# Nanobody substitutions against the toxin RelE

The target is the addiction module toxin RelE from the Parcubacteria group, or possibly one domain of it.

Target sequence: MSIKNFEIRFFDEALDFIYQLSEADKAKILAHIKTMETDFDTVYTKLLKSPIRELVVKKYRLLFFIKKNTIYFVRGFIKKSQKTPIQEIHKAEDIYKMMQ

Starting nanobody: QVQLVESGGGLVQAGGSLRLACIASGRTFSIRDMAWFRQAPGKEREFVAAIQFLLDSTYYGESVKGRFTISRDNAKNTVYLQMNRLKPEDTAVYFCAASRSYSAPVRDPDSYGFWGQGTQVTVSS

Predicted complex (target, then binder):
């Protein structure tokens, strides 16, 4: 496997989003995230705008970025259109910049 | 407030095993990560292992990977460190630590706001 093991971290807003979902949807999202630790390439993610990436699970979207082998989940929302809301991308970028 | 109490330290011959326990009490519902650090005389604290409570993901320092296993018992608010194939270099005071954050770096001692008093592990040759 060319992808190394990742550590997973969560900001509060991403956690708050996950915790308000049904137990079944929450479990599915967490299982995908757990798989990203060792088998990142097998999980459906998209690069939105470097360095911001998006995990795709059903209608749910979780924005994350990677720093020093750590995946940071920073935002979560329900996809209502084909385009990821620019406001969500900007919020994730702000968090990324604060971590410099 | 969270209080952490370590147990299970002692003297063991090289090649032996020990199991440390860390029992958390107080406002334990707020704990997000628990970790073990160790400190030998004259050295900086060294990251040993951590467990993240949301995913039950485990992380290890390079010097212990493959020999040590961190685990937890949710019902008892207890985290364990199984230490196998112990070496004299593992001699140190082992500290349990806890964090209420899922966003702080797992390996950085500054990420942890709660600490136990430590338990001595001595590995003789």
């Amino acid at each position: 496997m060319s992808i190394k093991n990742f550590e997973i971290r969560f900001f509060d807003e991403a956690l708050d989003f996950i915790y308000q979902l049904s137990e079944a949807d929450k479990a599915k999202i967490l299982a995908h995230i757990k798989t990203m630790e060792t088998d990142f390439d097998t999980v459906y993610t998209k690069l939105l705008k470097s360095p911001i990436r998006e995990l795709v699970v059903k209608k749910y979207r979780l924005l994350f970025f990677i720093k020093k082998n750590t995946i940071y989940f920073v935002r979560g929302f329900i996809k209502k259109s084909q385009k990821t809301p620019i406001q969500e991308i900007h919020k994730a970028e702000d968090i990324y910049k604060m971590m410099q | 407030q969270v209080q952490l109490v370590e147990s299970g330290g002692g003297l063991v011959q090289a090649g032996g095993s020990l199991r440390l326990a860390c029992i958390a009490s107080g406002r334990t519902f707020s704990i997000r990560d628990m970790a073990w650090f160790r400190q030998a005389p004259g050295k900086e604290r060294e990251f040993v292992a951590a467990i993240q409570f949301l995913l039950d993901s485990t992380y290890y320092g390079e010097s212990v990977k493959g020999r040590f296993t961190i685990s937890r018992d949710n019902a008892k608010n207890t985290v364990y460190l199984q230490m196998n194939r112990l070496k004299p270099e593992d001699t140190a005071v082992y500290f349990c630590a806890a964090s209420r954050s899922y966003s702080a770096p797992v390996r950085d001692p500054d990420s942890y706001g709660f600490w136990g008093q430590g338990t001595q592990v001595t590995v003789s040759s």

The site combines a charged strand (target Glu7 to Phe10), the adjoining Phe11, and helical residues including Leu15, Tyr19, Leu30, Ile33, Lys34 and Glu37. Numbering is sequential along each chain.

All structures and changes in binding are computed predictions, and none has been checked by measurement. Each mutant is ranked against the template, the best design so far, beginning with the starting nanobody.

## Leu54→Trp + Leu55→Trp

Leu54→Trp + Leu55→Trp ranks far lower and has no reliable pose. In the template, these CDR2 leucines cover target Ile8, Phe10, Tyr19, Leu30 and Ile33. Two indole rings are probably too bulky for this hydrophobic patch.

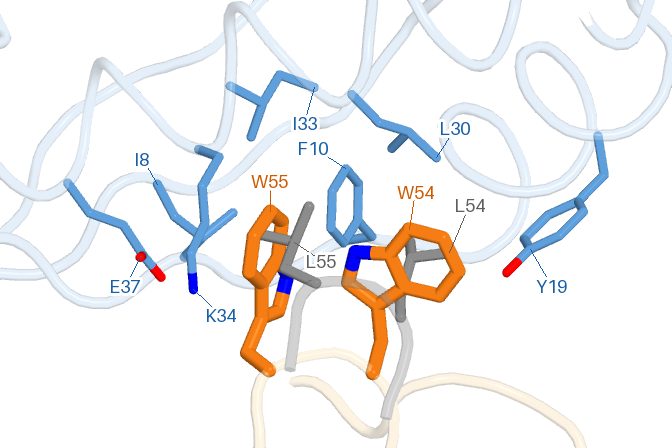
Leu54→Trp + Leu55→Trp near target Phe10 and Leu30, with old side chains gray, new ones orange and target residues blue. The close-ups each come from a single predicted structure, whose polar contacts are dashed; the description keeps to bonds found in a majority of the models.

## Ser103→Leu

Ser103→Leu ranks higher and becomes the template. In CDR3, serine touches target Phe11 and shares a backbone hydrogen bond with Phe10. Leucine loses that bond but lies against both Phe11 and Tyr72. Covering these aromatic rings apparently outweighs this loss and two lost contacts elsewhere.

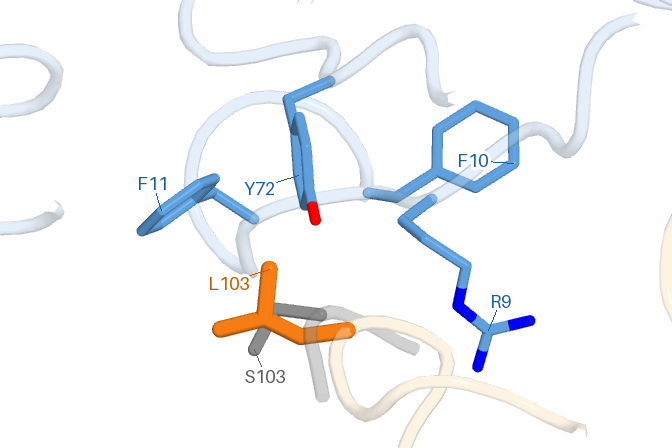
Ser103→Leu beside target Phe11 and Tyr72.

## Asp33→Ser + Gln52→Leu + Leu103→Ser

With Asp33→Ser + Gln52→Leu + Leu103→Ser, the mutant ranks far lower and cannot be placed with confidence. The replaced side chains supply a CDR1 salt bridge to target Arg9, a CDR2 hydrogen bond to the target Ile8 backbone, and packing on target Tyr72. Any of these could matter.

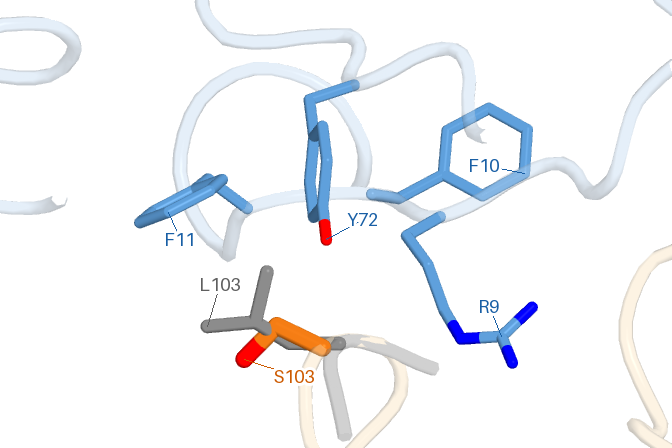
Leu103→Ser with target Phe10, Phe11 and Tyr72.

## Asp33→Ser + Leu54→Val + Pro105→Ala

Asp33→Ser + Leu54→Val + Pro105→Ala also ranks far lower, with an uncertain pose. Serine cannot form a salt bridge with target Arg9, and valine has less reach toward target Phe10 and Leu30. These seem likelier causes than losing the CDR3 proline, which only grazes target Glu7.

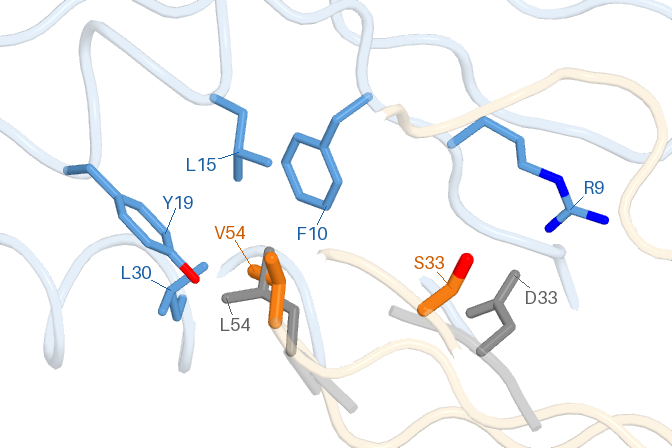
Leu54→Val and Asp33→Ser near target Arg9, Phe10 and Leu30.

## Leu54→Ile

Leu54→Ile ranks lower. Isoleucine keeps target Phe10 and Leu30 and adds Tyr19, while binder Arg32 loses its salt bridge to target Asp12. Since the two side chains are equal in size, branching next to the backbone may fit less well here.

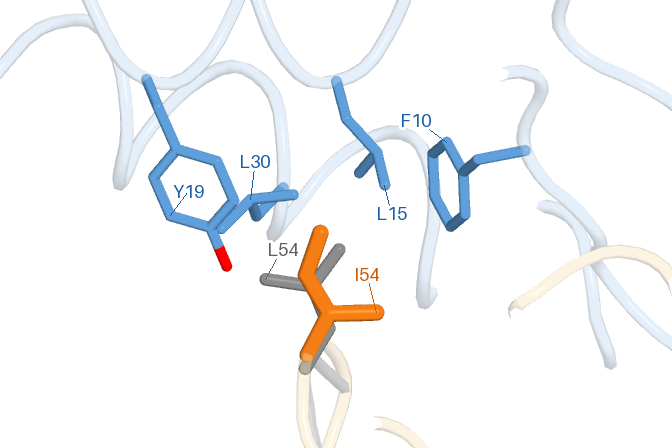
Leu54→Ile among target Phe10, Tyr19 and Leu30.

## Gln52→Leu + Leu103→Ser

The pair Gln52→Leu + Leu103→Ser ranks far lower. Leu52 cannot reproduce glutamine's hydrogen bond to the target Ile8 backbone and merely brushes the strand. Ser103 keeps target Phe11 but gives up Tyr72. Other contacts shift both ways, and both substitutions probably contribute to the drop.

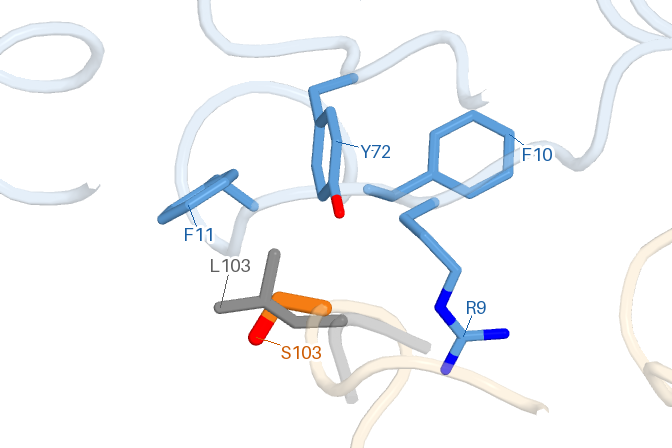
Leu103→Ser next to target Phe11 and Tyr72.

## Ser57→Trp + Leu103→Phe

Ser57→Trp + Leu103→Phe ranks far lower and yields no dependable pose. The CDR2 serine hydrogen-bonds to target Glu37, and the leucine rests on target Phe11 and Tyr72. Either larger, rigid replacement could crowd the interface.

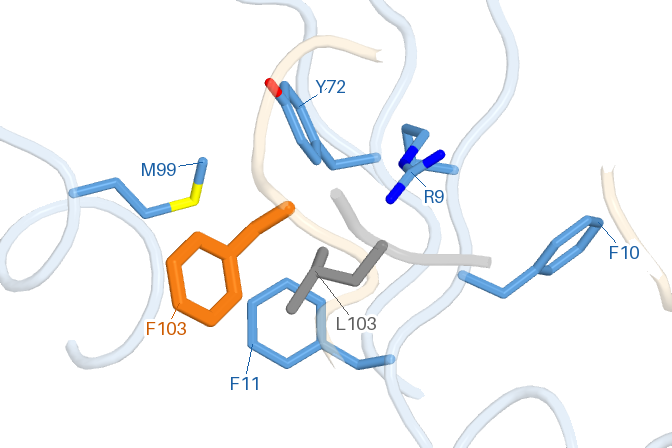
Leu103→Phe near target Phe11 and Tyr72.

## Tyr102→Trp + Ala104→Gly

For Tyr102→Trp + Ala104→Gly, the rank is far lower and the pose unresolved. Both original CDR3 residues bond through their backbones to target Arg9, and the tyrosine also engages target Phe10 and Leu15. A larger ring or a more flexible backbone may upset that arrangement.

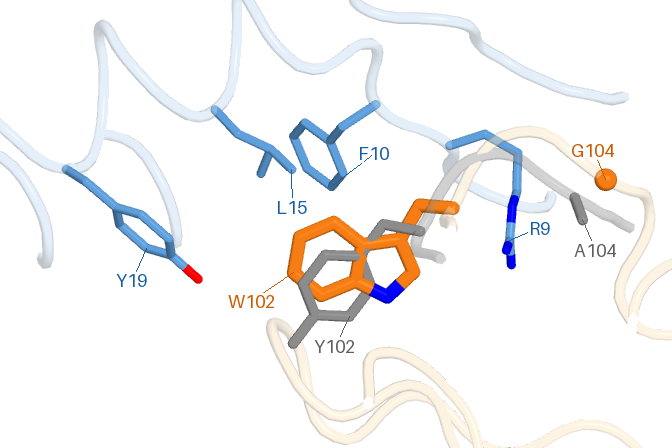
Tyr102→Trp + Ala104→Gly by target Arg9, Phe10 and Leu15.

## Arg32→Phe + Asp33→Tyr + Ala104→Tyr

Arg32→Phe + Asp33→Tyr + Ala104→Tyr ranks lower. Phe32 reaches target Leu15, but the CDR1 salt bridges to target Asp12 and Arg9 disappear, and both new tyrosines make only glancing contact. Binder residues 52, 102 and 104 also lose hydrogen bonds to the strand. The added rings seem poor compensation for these polar contacts.

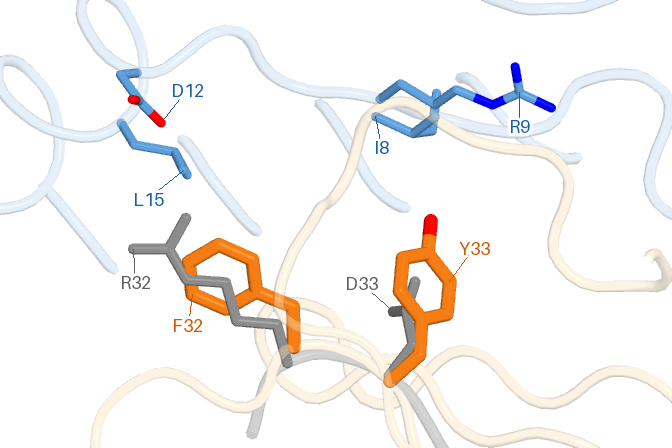
Arg32→Phe and Asp33→Tyr with target Arg9, Asp12 and Leu15.

## Leu55→Gln + Ser57→Gly

Leu55→Gln + Ser57→Gly ranks far lower, and its placement is uncertain. A polar amide replaces the leucine lying against target Ile8, Phe10, Leu30 and Ile33, while glycine removes the hydroxyl that bonds to target Glu37. Both are plausible costs.

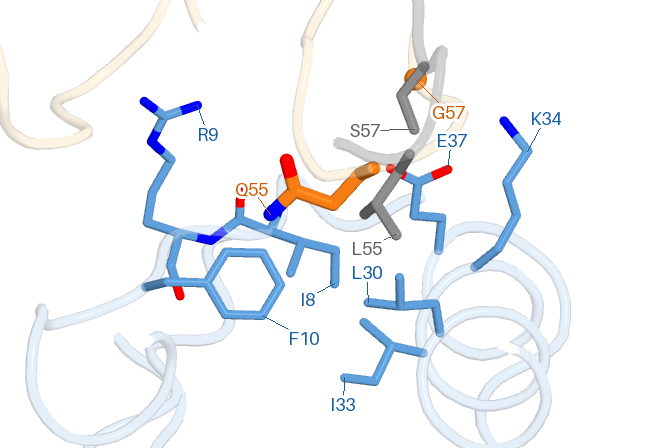
Leu55→Gln + Ser57→Gly, laid onto the template's pose, near target Ile8, Ile33 and Glu37.

## Arg32→Asn + Val106→Ile

Arg32→Asn + Val106→Ile ranks higher and is the new template. Asn32 gives up the salt bridge to target Asp12 and only skims Arg9. In CDR3, Ile106 keeps valine's packing and backbone hydrogen bond with target Glu7. The contacts do not explain the gain, though they suggest that the Asp12 bridge is dispensable.

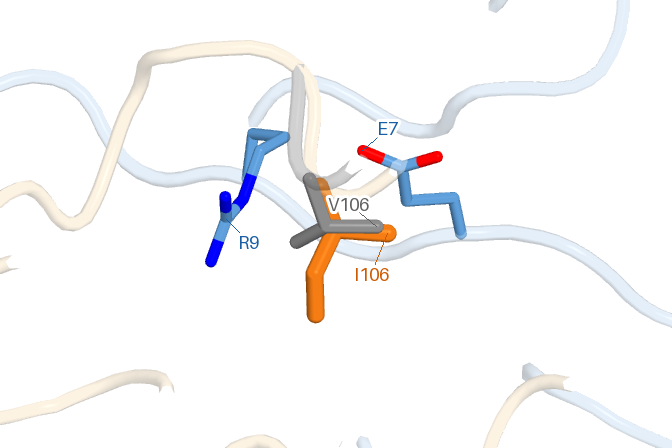
Val106→Ile beside target Glu7 and Arg9.

## Asn32→Arg + Leu54→Ile

The Asn32→Arg + Leu54→Ile mutant ranks lower. The restored arginine finds no lasting partner. Ile54 again adds target Tyr19 to Phe10 and Leu30, while binder Asp56 loses its backbone bond to target Lys34. The result agrees with Leu54→Ile alone, though arginine may share the cost.

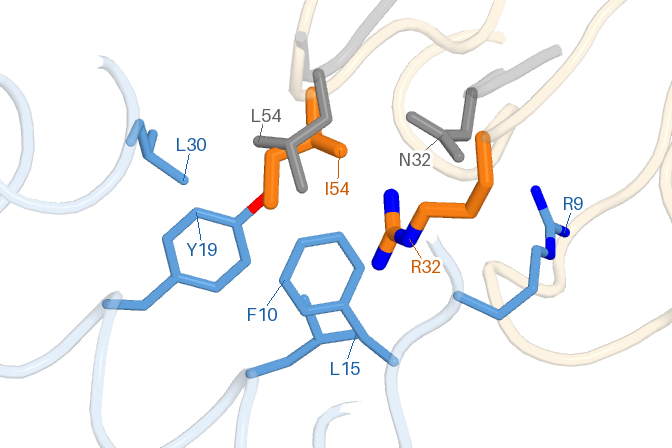
Leu54→Ile + Asn32→Arg with target Arg9, Phe10, Tyr19 and Leu30.

## Ser101→Asn + Ala104→Gly

Ser101→Asn + Ala104→Gly ranks far lower. Serine hardly meets target Arg9, whereas asparagine hydrogen-bonds to target Asp12, and Gly104 retains the backbone bond to Arg9. However, binder Tyr102 loses target Leu15 and its backbone bond to Phe10, and binder Leu103 leaves target Tyr72. CDR3 appears to shift at the expense of these contacts.

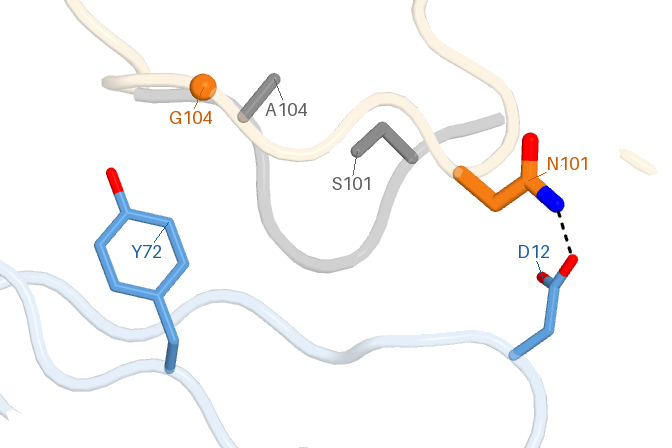
Ser101→Asn + Ala104→Gly near target Asp12 and Tyr72, with the old binder laid onto the new pose.

## Arg100→Glu + Tyr102→Phe + Ile106→Leu

Arg100→Glu + Tyr102→Phe + Ile106→Leu ranks higher and takes over as the template. Phe102 loses the hydrogen bond to target Tyr19 but keeps Leu15 and the backbone bonds to Arg9 and Phe10. Leu106 trades its backbone bond to target Glu7 for packing on both Glu7 and Arg9, and binder Arg107 regains a salt bridge to Glu7. Neither residue at CDR3 position 100 makes steady contact. No single substitution can be credited.

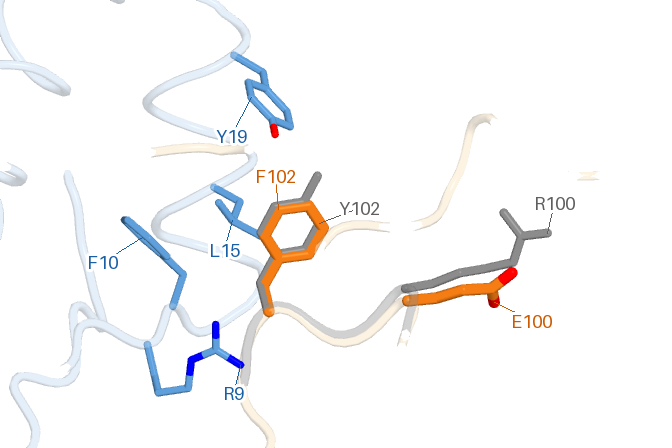
Tyr102→Phe and Arg100→Glu near target Arg9, Phe10, Leu15 and Tyr19.

## Leu55→Ile + Phe102→Ile

With Leu55→Ile + Phe102→Ile, the design ranks far lower. Ile55 keeps target Ile8 and Leu30 but loses Phe10 and Ile33. Ile102 preserves phenylalanine's contacts and adds packing on target Phe10. The contacts point toward position 55, although the effects are not separated.

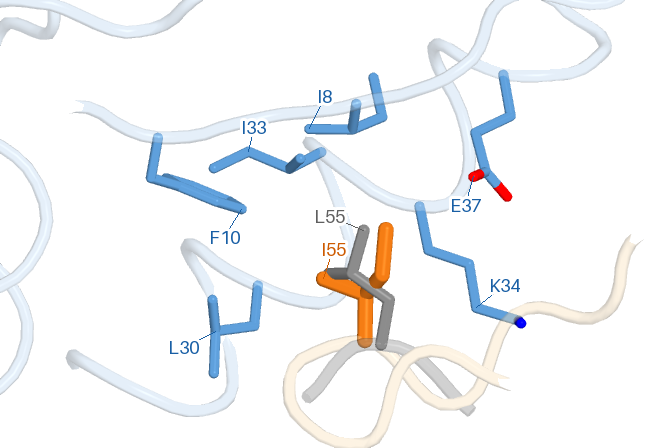
Leu55→Ile among target Ile8, Phe10, Leu30 and Ile33.

## Leu55→Phe

On its own, Leu55→Phe ranks far lower. The ring keeps target Ile8, Leu30 and Ile33, but packs against Lys34 in place of Phe10. Binder Leu54 loses target Tyr19, and binder Asp56 its bond to target Lys34. Hydrophobicity alone seems insufficient without leucine's shape.

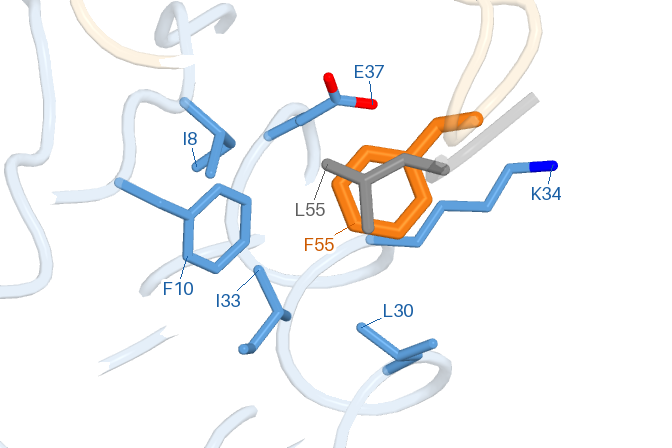
Leu55→Phe with target Phe10, Leu30, Ile33 and Lys34.

## Leu54→Thr + Ser57→Lys

Leu54→Thr + Ser57→Lys ranks far lower, with no trustworthy pose. Threonine is shorter and more polar than the leucine covering target Phe10, Tyr19 and Leu30. Lysine could in principle pair with target Glu37, but may be too long to take over serine's hydrogen bond.

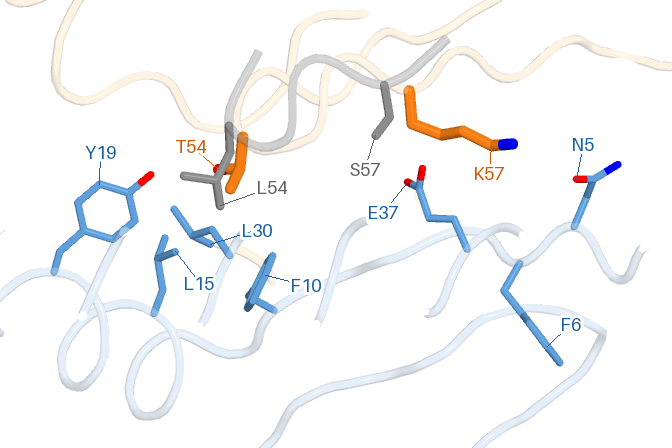
Leu54→Thr + Ser57→Lys near target Phe10, Leu30 and Glu37.

## The resulting design

The best design carries Arg32→Asn + Arg100→Glu + Tyr102→Phe + Ser103→Leu + Val106→Leu. It ranks far higher than the starting nanobody, and its interface is predicted with confidence.

Final sequence: QVQLVESGGGLVQAGGSLRLACIASGRTFSINDMAWFRQAPGKEREFVAAIQFLLDSTYYGESVKGRFTISRDNAKNTVYLQMNRLKPEDTAVYFCAASESFLAPLRDPDSYGFWGQGTQVTVSS

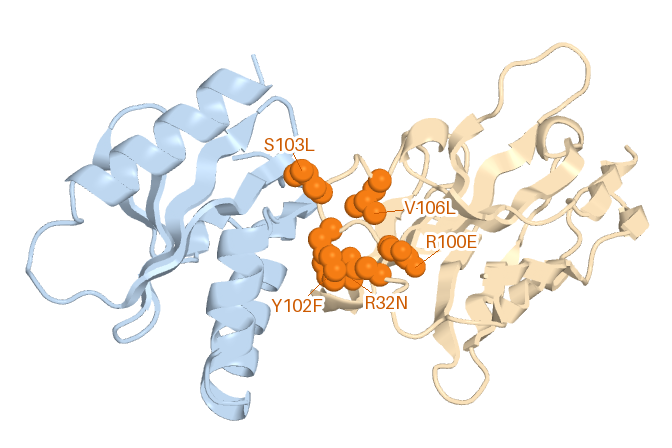
The whole final complex, with the target pale blue, the binder pale orange and side chains that differ from the start as orange spheres.

## What RelE wants from a binder

The predictions favor leucine at binder positions 54 and 55, covering the target's hydrophobic patch around Phe10 and Leu30. They also favor leucine at 103, against target Phe11 and Tyr72. These three positions have single-substitution evidence.

The other preferences rest on combined substitutions. Binder Asp33 and Arg107 pair with target Arg9 and Glu7, and binder Leu106 packs on both. Binder Gln52 bonds to the target Ile8 backbone, and the small, polar Ser57 to target Glu37. Binder Phe102 and Ala104 hold the CDR3 backbone against the strand, with the phenyl ring on target Leu15.

The predictions disfavor bulky, β-branched or polar replacements for the CDR2 leucines, glycine at 104, and trading hydrogen bonds to the strand for extra hydrophobic bulk.